Side-chain preferences of a minibinder against a GYD domain-containing protein

The binder covers a largely helical surface of a GYD domain-containing protein from Pseudomonadota, where alanine, valine and leucine side chains lie among charged and polar ones. The binder has 85 residues and initially meets this surface with its third and fourth helices. All structures and binding outcomes here are computer predictions, not measurements.

Target sequence: MAKYVLLANWTDQGARNAKDTVTRGRAVQELFASLGVNAREFFWTMGQYDAVLIIDAPDDETVMKAAVAVAAQGNLRTTTLRALSEQEMERVLSELQ

Starting binder sequence: SLLEQMKDIIREAVRKDEETEETKKKLEKIAEKINSPNKLFFVELAVLVASYIMSEPGLSDEEIDKELSKFKPALKRAVDRLLNS

Computed backbone of the complex, before any changes:
């Protein structure tokens, strides 16, 4: 399982229906689980982004399917970051020798 | 059953490349007599599943059913929550 950070902003549709955002988030988490993506954390955030998800997934293709699912609904626009744990980053650095 | 009606709506939406709002209205209609705080979750999950499957071009009816089966546990939970709230 690899770690990713999903950064999200409301589309115009999502913002107009912001009162529904928690319920829509629960639906997103259920969809992700069905695709093999574990949403470990789901935060609504102030500032540049409207929500942040910390997710585990088996590979990039699975994450892309999850991101497409969210985008297709039309409430969120997302940016995906491949994230490394401390341990993974230490492994990367050890290979620089 | 309500689960089968939900699945039929999703299947038809994918086959016809249906607008999200039209699909939402159909889902709201089949749940209209149920007074539940879980109605929104039922509708939103179904629309999200339909939108996901619909975003993959060129799926046959068999492929649509295969994709839909991946979501069956989640769809069933949504129906169960709707009926038991």
């Amino acid at each position: 399982m690899a770690k990713y950070v999903l950064l999200a902003n409301w589309t115009d549709q999502g913002a107009r229906n912001a009162k529904d955002t928690v319920t829509r988030g629960r639906a997103v988490q259920e969809l992700f689980a069905s695709l093999g993506v574990n949403a470990r954390e789901f935060f609504w955030t102030m500032g540049q982004y409207d929500a942040v998800l910390i997710i585990d997934a088996p590979d990039d293709e699975t994450v892309m399917k999850a991101a497409v699912a969210v985008a297709a609904q039309g409430n969120l626009r997302t940016t995906t970051l491949r994230a490394l744990s401390e341990q993974e980053m230490e492994r990367v650095l050890s290979e620089l020798q | 059953s309500l689960l089968e009606q939900m699945k039929d709506i999703i299947r038809e939406a994918v086959r016809k490349d249906e607008e999200t709002e039209e699909t939402k209205k159909k889902l709201e209609k089949i749940a209209e007599k149920i007074n539940s705080p879980n109605k929104l979750f039922f509708v939103e999950l179904a629309v999200l599943v339909a939108s996901y499957i619909m975003s993959e071009p060129g799926l046959s009816d068999e492929e649509i059913d295969k994709e839909l089966s991946k979501f069956k546990p989640a769809l069933k939970r949504a129906v169960d929550r709707l009926l038991n709230s």

Each candidate edits the baseline, the best binder so far, beginning with the starting design.

The first candidate combines Leu40Gln in helix 3, where leucine touches target Asp20 and Thr23, with Phe71Tyr in helix 4, where phenylalanine meets target Leu31, Ser34 and Leu35. The pair is predicted to weaken binding greatly. No reliable bound structure emerges, and added polarity at either site could be responsible.

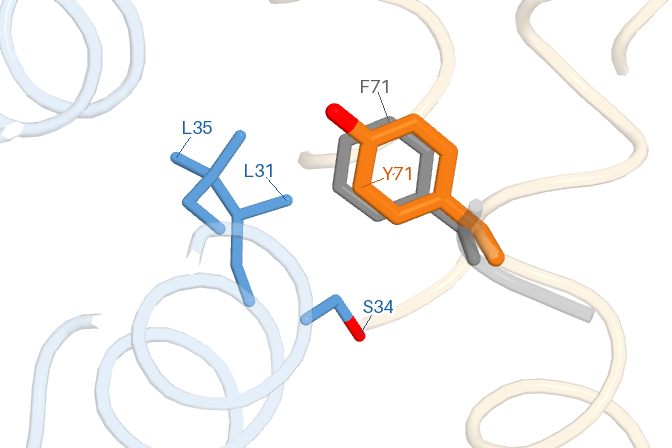
Phe71Tyr is shown with the old side chain in gray, the new one in orange, and target Leu31, Ser34 and Leu35 in blue. These views use one predicted model apiece and draw its polar contacts as dashes; some don't hold up in repeat predictions, and the text doesn't count them.

Leu45Tyr replaces a helix 3 contact with target Ala27, while Ala74Leu enlarges a helix 4 residue that grazes target Glu30 and Ser34. Together they are predicted to be very damaging. The binder cannot be placed with confidence, perhaps because the extra bulk crowds the interface.

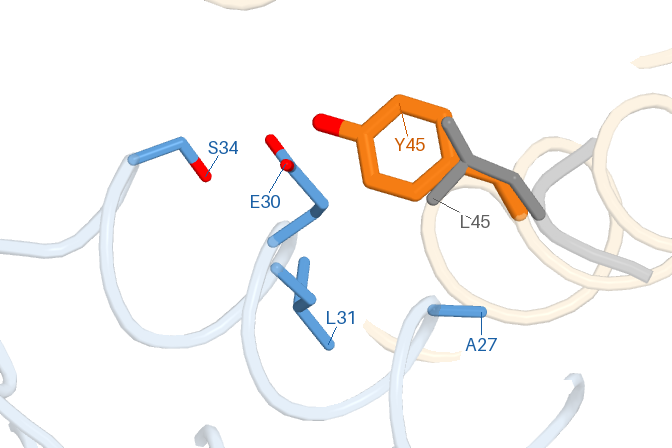
Leu45Tyr is shown with target Ala27, Glu30, Leu31 and Ser34.

Leu48Lys and Tyr52Gln both fall in helix 3. The leucine sits among target Ala27, Val28, Leu31, Val70 and Gln73, and the tyrosine against target Leu35, Lys65 and Ala69. The predicted effect is severely harmful. The pose is uncertain, but burying a charge and removing an aromatic ring are both plausible costs.

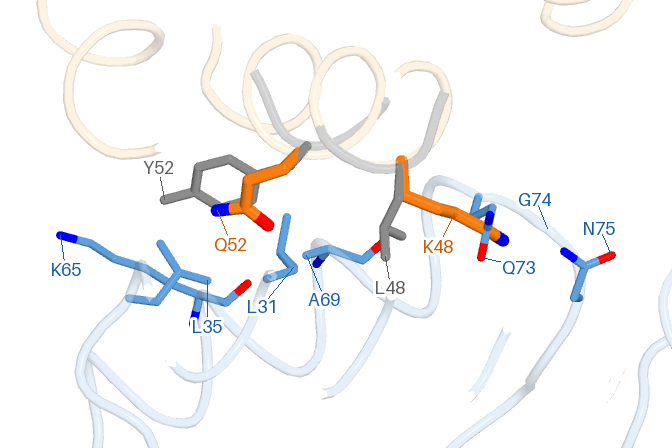
Leu48Lys and Tyr52Gln are overlaid on the baseline pose near target Leu31, Leu35, Lys65, Ala69 and Gln73.

The next candidate pairs Leu40Glu, beside target Asp20 and Thr23, with Glu44Phe, which replaces a helix 3 glutamate that touches target Arg24 and hydrogen-bonds to target Gln73. Binding is predicted to weaken sharply, and no dependable complex results. Repulsion from Asp20 or loss of an acidic neighbor for Arg24 may contribute.

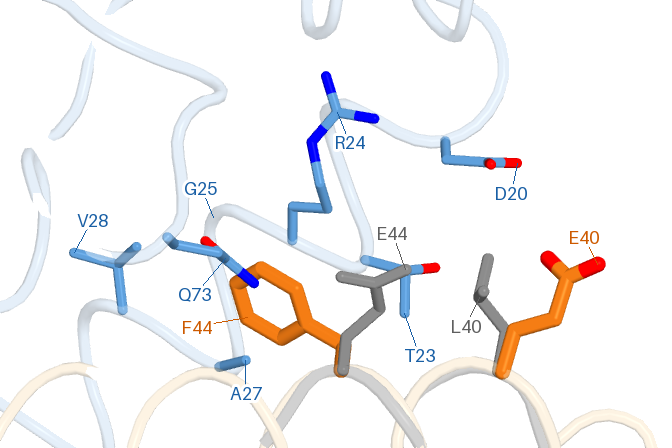
Leu40Glu and Glu44Phe are overlaid on the baseline pose near target Asp20, Thr23, Arg24 and Gln73.

Val47Ala shortens a helix 3 side chain that rests on target Gln73. It is predicted to strengthen binding greatly and enters the baseline. Alanine only brushes Gln73, which loses its hydrogen bond to binder Glu44 and gains one to binder Ser51. Binder Thr20, in helix 2, now contacts Gln73 and hydrogen-bonds to the backbone of target Ala72. The smaller residue probably lets its neighbors settle against the target.

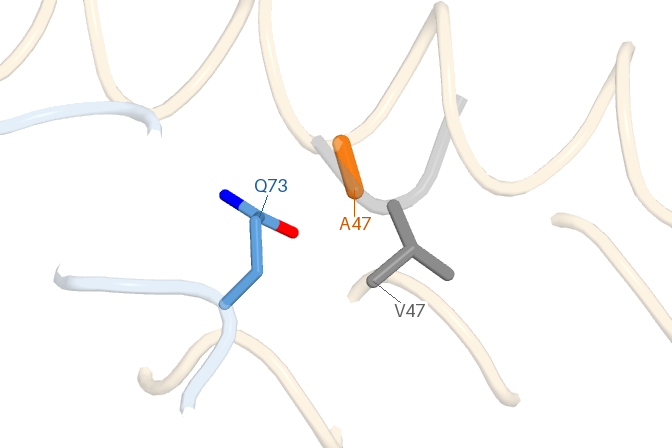
Val47Ala is shown with target Gln73.

Lys24Asn changes a helix 2 residue in faint contact with target Gln73, and Leu45Glu changes one now resting on target Ala27 and Glu30. This combination is predicted to be highly damaging. The asparagine makes no lasting contact, the glutamate only skims target Ala27, Glu30 and Leu31, and binder Tyr52 loses target Ala66. An acid beside Glu30 is a likely cause, although it is not tested alone.

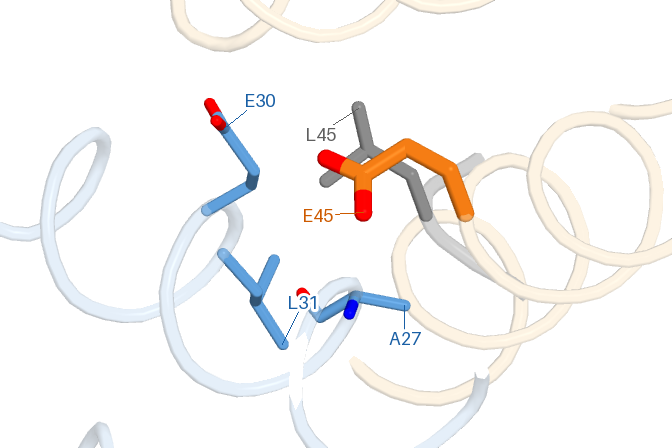
Leu45Glu is shown with target Ala27, Glu30 and Leu31.

Leu48Met alters the leucine in the hydrophobic patch around target Val28 and Val70. With it, Tyr52Ser removes a side chain that contacts target Leu35, Lys65 and Ala66 and hydrogen-bonds to that lysine. Predicted binding is much weaker, with no trustworthy pose. Lost hydrophobic coverage is a reasonable explanation.

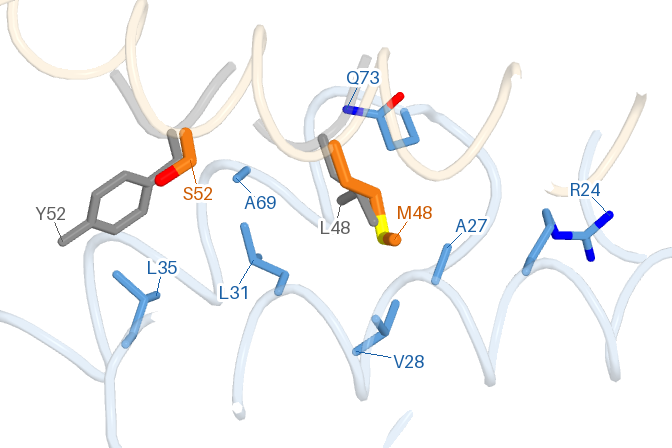
Leu48Met and Tyr52Ser are overlaid on the baseline pose near target Ala27, Val28, Leu31, Leu35 and Ala69.

Leu45Phe puts a ring where leucine meets target Ala27 and Glu30. The edit is predicted to be harmless but offers no advantage, so the baseline stays. Phenylalanine keeps both contacts and reaches target Leu31, while binder Ala74 settles against Glu30. The site appears to accept extra bulk without rewarding it.

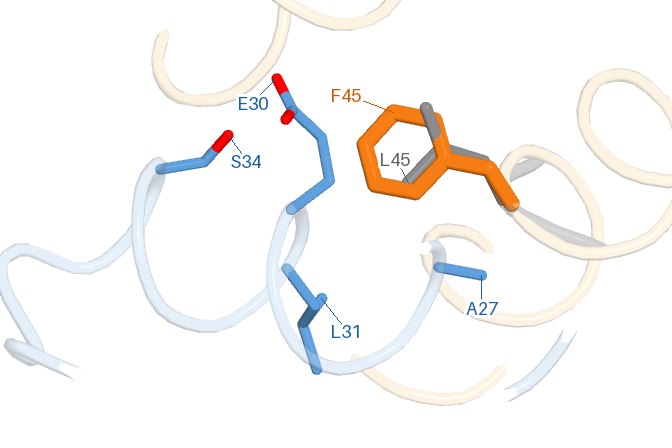
Leu45Phe is shown with target Ala27, Glu30, Leu31 and Ser34.

Tyr52Asp replaces the ring lying against target Leu35, Lys65 and Ala66. On its own it is predicted to be very harmful, leaving the bound arrangement unresolved. A possible attraction to Lys65 apparently cannot make up for the lost aromatic surface.

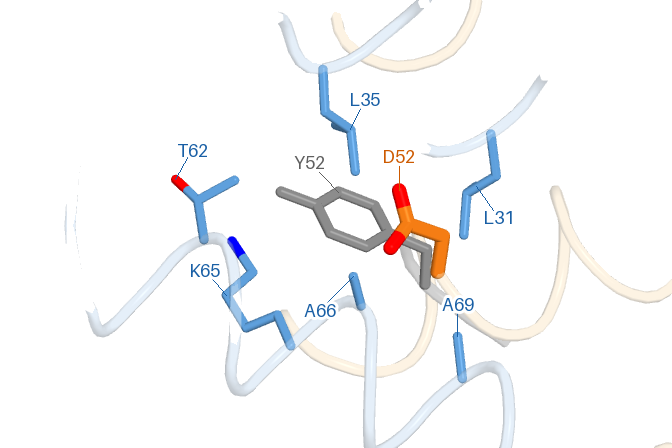
Tyr52Asp is overlaid on the baseline pose near target Leu31, Leu35, Lys65 and Ala66.

Lys24Gln, at the glancing contact with target Gln73, accompanies Phe41Asn, which replaces a helix 3 ring spanning target Arg26, Ala27 and Glu30. The two are predicted to weaken binding severely, and no convincing pose remains. Loss of the more extensively packed phenylalanine is the likelier cause, though the edits are not separated.

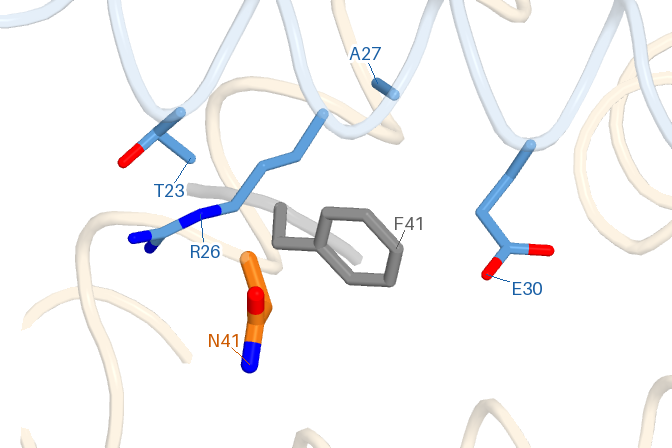
Phe41Asn is overlaid on the baseline pose near target Thr23, Arg26, Ala27 and Glu30.

Tyr52Gly removes the ring next to target Leu35, Lys65 and Ala66, and Ala74Gly removes a methyl group grazing target Glu30 and Ser34. The result is predicted to be highly damaging. The binder has no well-defined placement, and besides removing packing, the glycines may destabilize their helices.

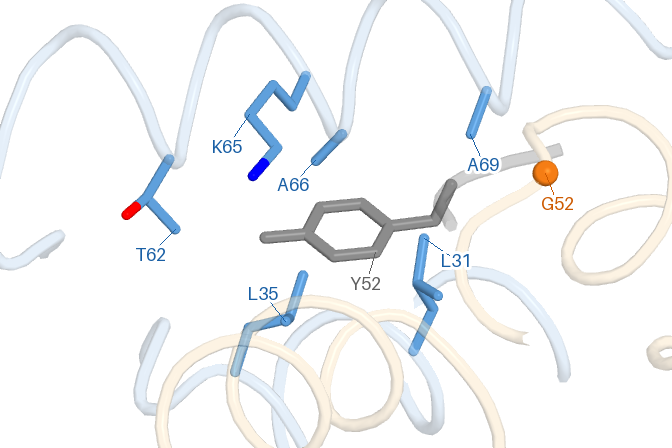
Tyr52Gly is overlaid on the baseline pose near target Leu31, Leu35, Lys65 and Ala66.

Leu48Phe enlarges the residue surrounded by target Ala27, Val28, Leu31, Ala69, Val70 and Gln73. A large weakening of binding is predicted. The ring keeps these neighbors except Ala69, and the backbone of binder Ala47 gains a hydrogen bond to Gln73. The contacts do not explain so large a loss, which may reflect a poor fit in shape.

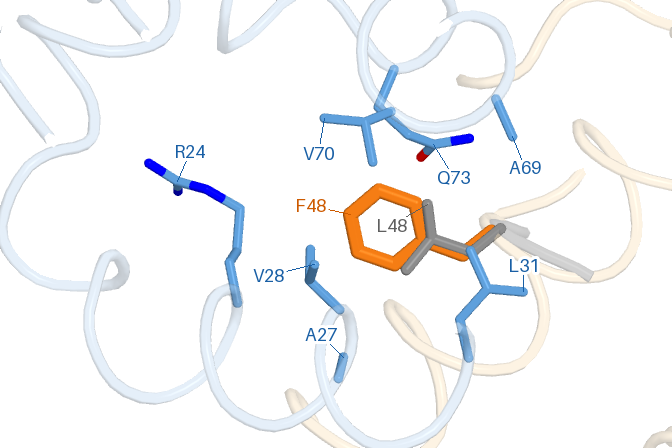
Leu48Phe is shown with target Ala27, Val28, Leu31, Ala69, Val70 and Gln73.

Thr20Val replaces the threonine that touches target Gln73 and bonds to the backbone of target Ala72. Ser51Thr adds a methyl group to the helix 3 serine that touches target Ala69 and bonds to Gln73. The pair is predicted to be tolerated, with no real gain, and is not kept. Valine packs against Ala72 and Gln73, perhaps offsetting the lost hydrogen bond, while the new threonine preserves the serine's interactions.

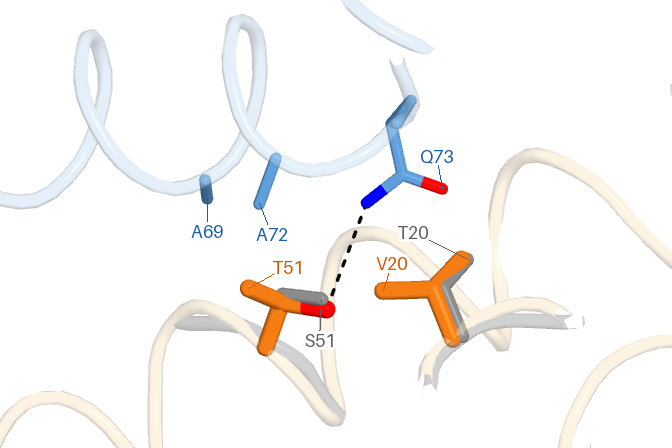
Thr20Val and Ser51Thr are shown with target Ala69, Ala72 and Gln73.

Thr20Val, at the same contact with target Ala72 and Gln73, is next combined with Leu45Val, where leucine meets target Ala27 and Glu30. This candidate is predicted to be advantageous, and both edits join Val47Ala in the baseline. Each valine packs against its predecessor's partners, without the hydrogen bond to Ala72. Compact nonpolar groups may fit these sites well, but neither edit is tested alone.

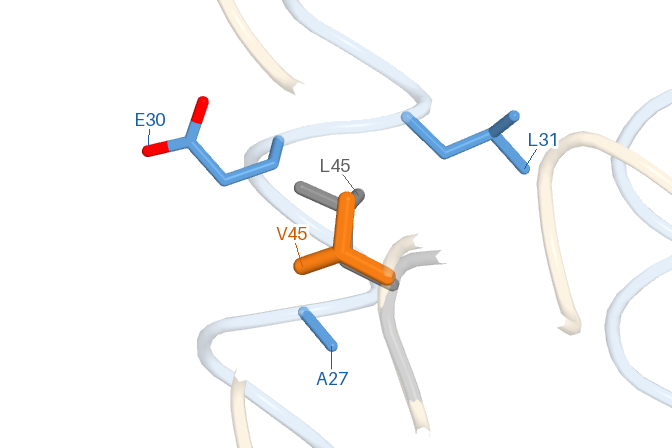
Leu45Val is shown with target Ala27, Glu30 and Leu31.

Glu56Asp shortens a loop residue that forms a salt bridge with target Lys65 and lies near the like charge of target Glu61. Predicted binding is essentially unchanged, and the baseline keeps glutamate. Aspartate retains the bridge and avoids Glu61, suggesting that this repulsion costs little.

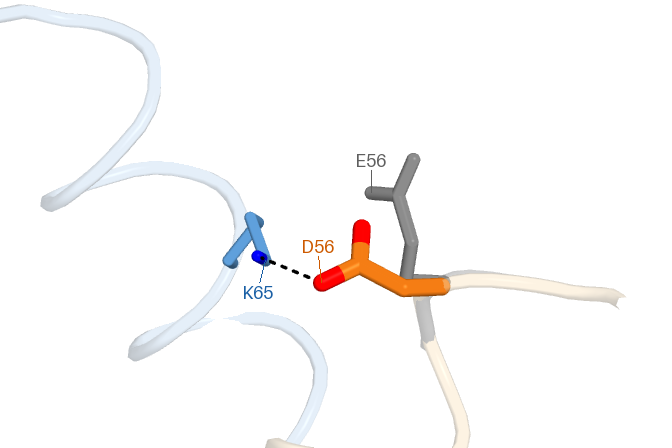
Glu56Asp is shown with target Lys65.

Leu40Ile reshapes the contact with target Asp20 and Thr23, while Tyr52Trp enlarges the ring now touching target Leu31, Leu35, Lys65 and Ala66. The combination is predicted to be harmful. All these contacts persist, tryptophan adds target Thr62, and binder Arg77 gains packing against target Glu30, so the contacts leave the decline unexplained.

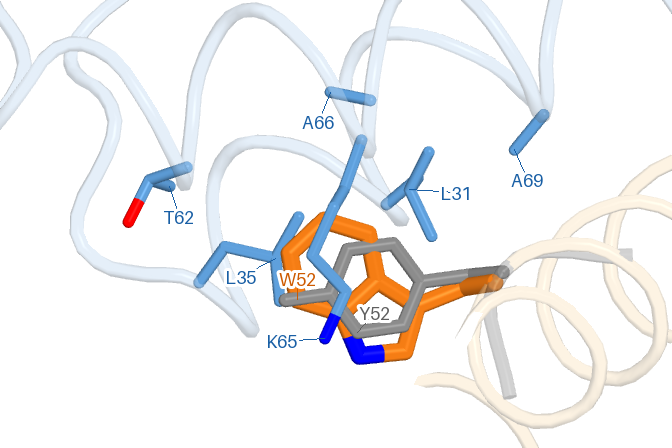
Tyr52Trp is shown with target Leu31, Leu35, Thr62, Lys65 and Ala66.

Lys24Ser changes the light contact with target Gln73, and Leu40Asn changes the packing against target Asp20 and Thr23. These edits are predicted to weaken binding greatly. Serine holds no stable contact, and asparagine hardly reaches its partners. Binder Val20 and Phe41 lose target Ala72 and Thr23, respectively, although binder Tyr52 and Glu56 gain packing against target Ala69 and Lys65. Removing the leucine may loosen one end of the interface.

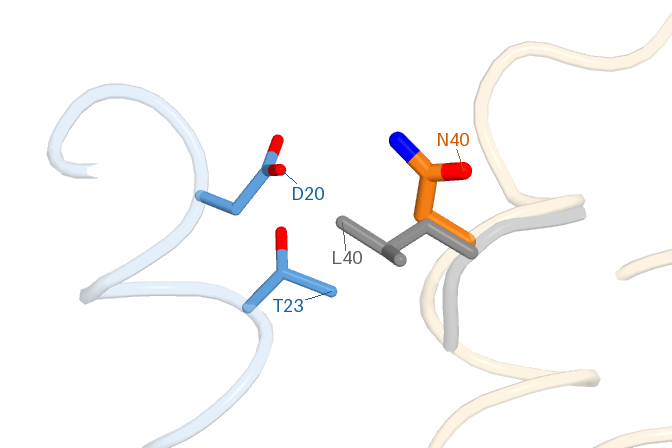
Leu40Asn is shown with target Asp20 and Thr23.

The best design overall carries Thr20Val, Leu45Val and Val47Ala, and is predicted to bind much more strongly than the starting design.

Final binder sequence: SLLEQMKDIIREAVRKDEEVEETKKKLEKIAEKINSPNKLFFVEVAALVASYIMSEPGLSDEEIDKELSKFKPALKRAVDRLLNS

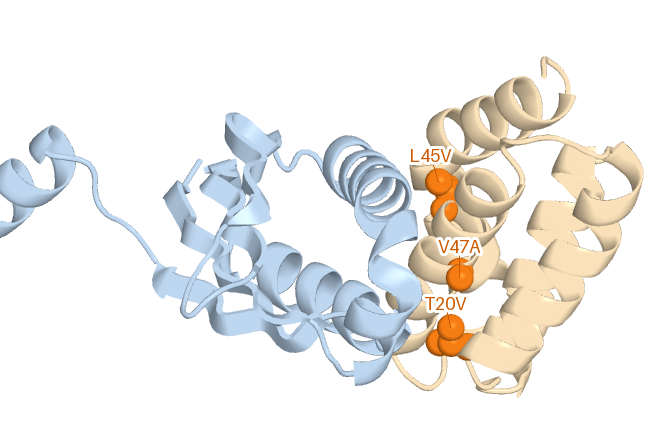
The final complex is shown with the target in pale blue, the binder in pale orange, and the Thr20Val, Leu45Val and Val47Ala side chains as orange spheres.

The predictions favor a binder whose helix 3 presents a closely fitted hydrophobic face. Leucine at binder position 48 suits the patch around target Val28, Leu31 and Val70, and tyrosine at 52 covers target Leu35, Lys65 and Ala66. Binder Leu40, Phe41 and, from helix 4, Phe71 extend this surface, although their support comes only from paired edits. Near target Gln73, the predictions favor a small alanine at binder position 47, accompanied by a hydroxyl at 51 and valine or threonine at 20. Binder position 45 accepts several nonpolar residues, with valine in the best design. Salt bridges link binder Glu56 to target Lys65 and binder Arg77 to target Glu30, but no candidate tests their removal.

The predictions most clearly disfavor phenylalanine at binder position 48 and aspartate at 52. On the weaker evidence of paired edits, they also argue against lysine at 48, small or polar substitutes at 52, polar residues at 40 and 41, and an acid at 45 facing target Glu30.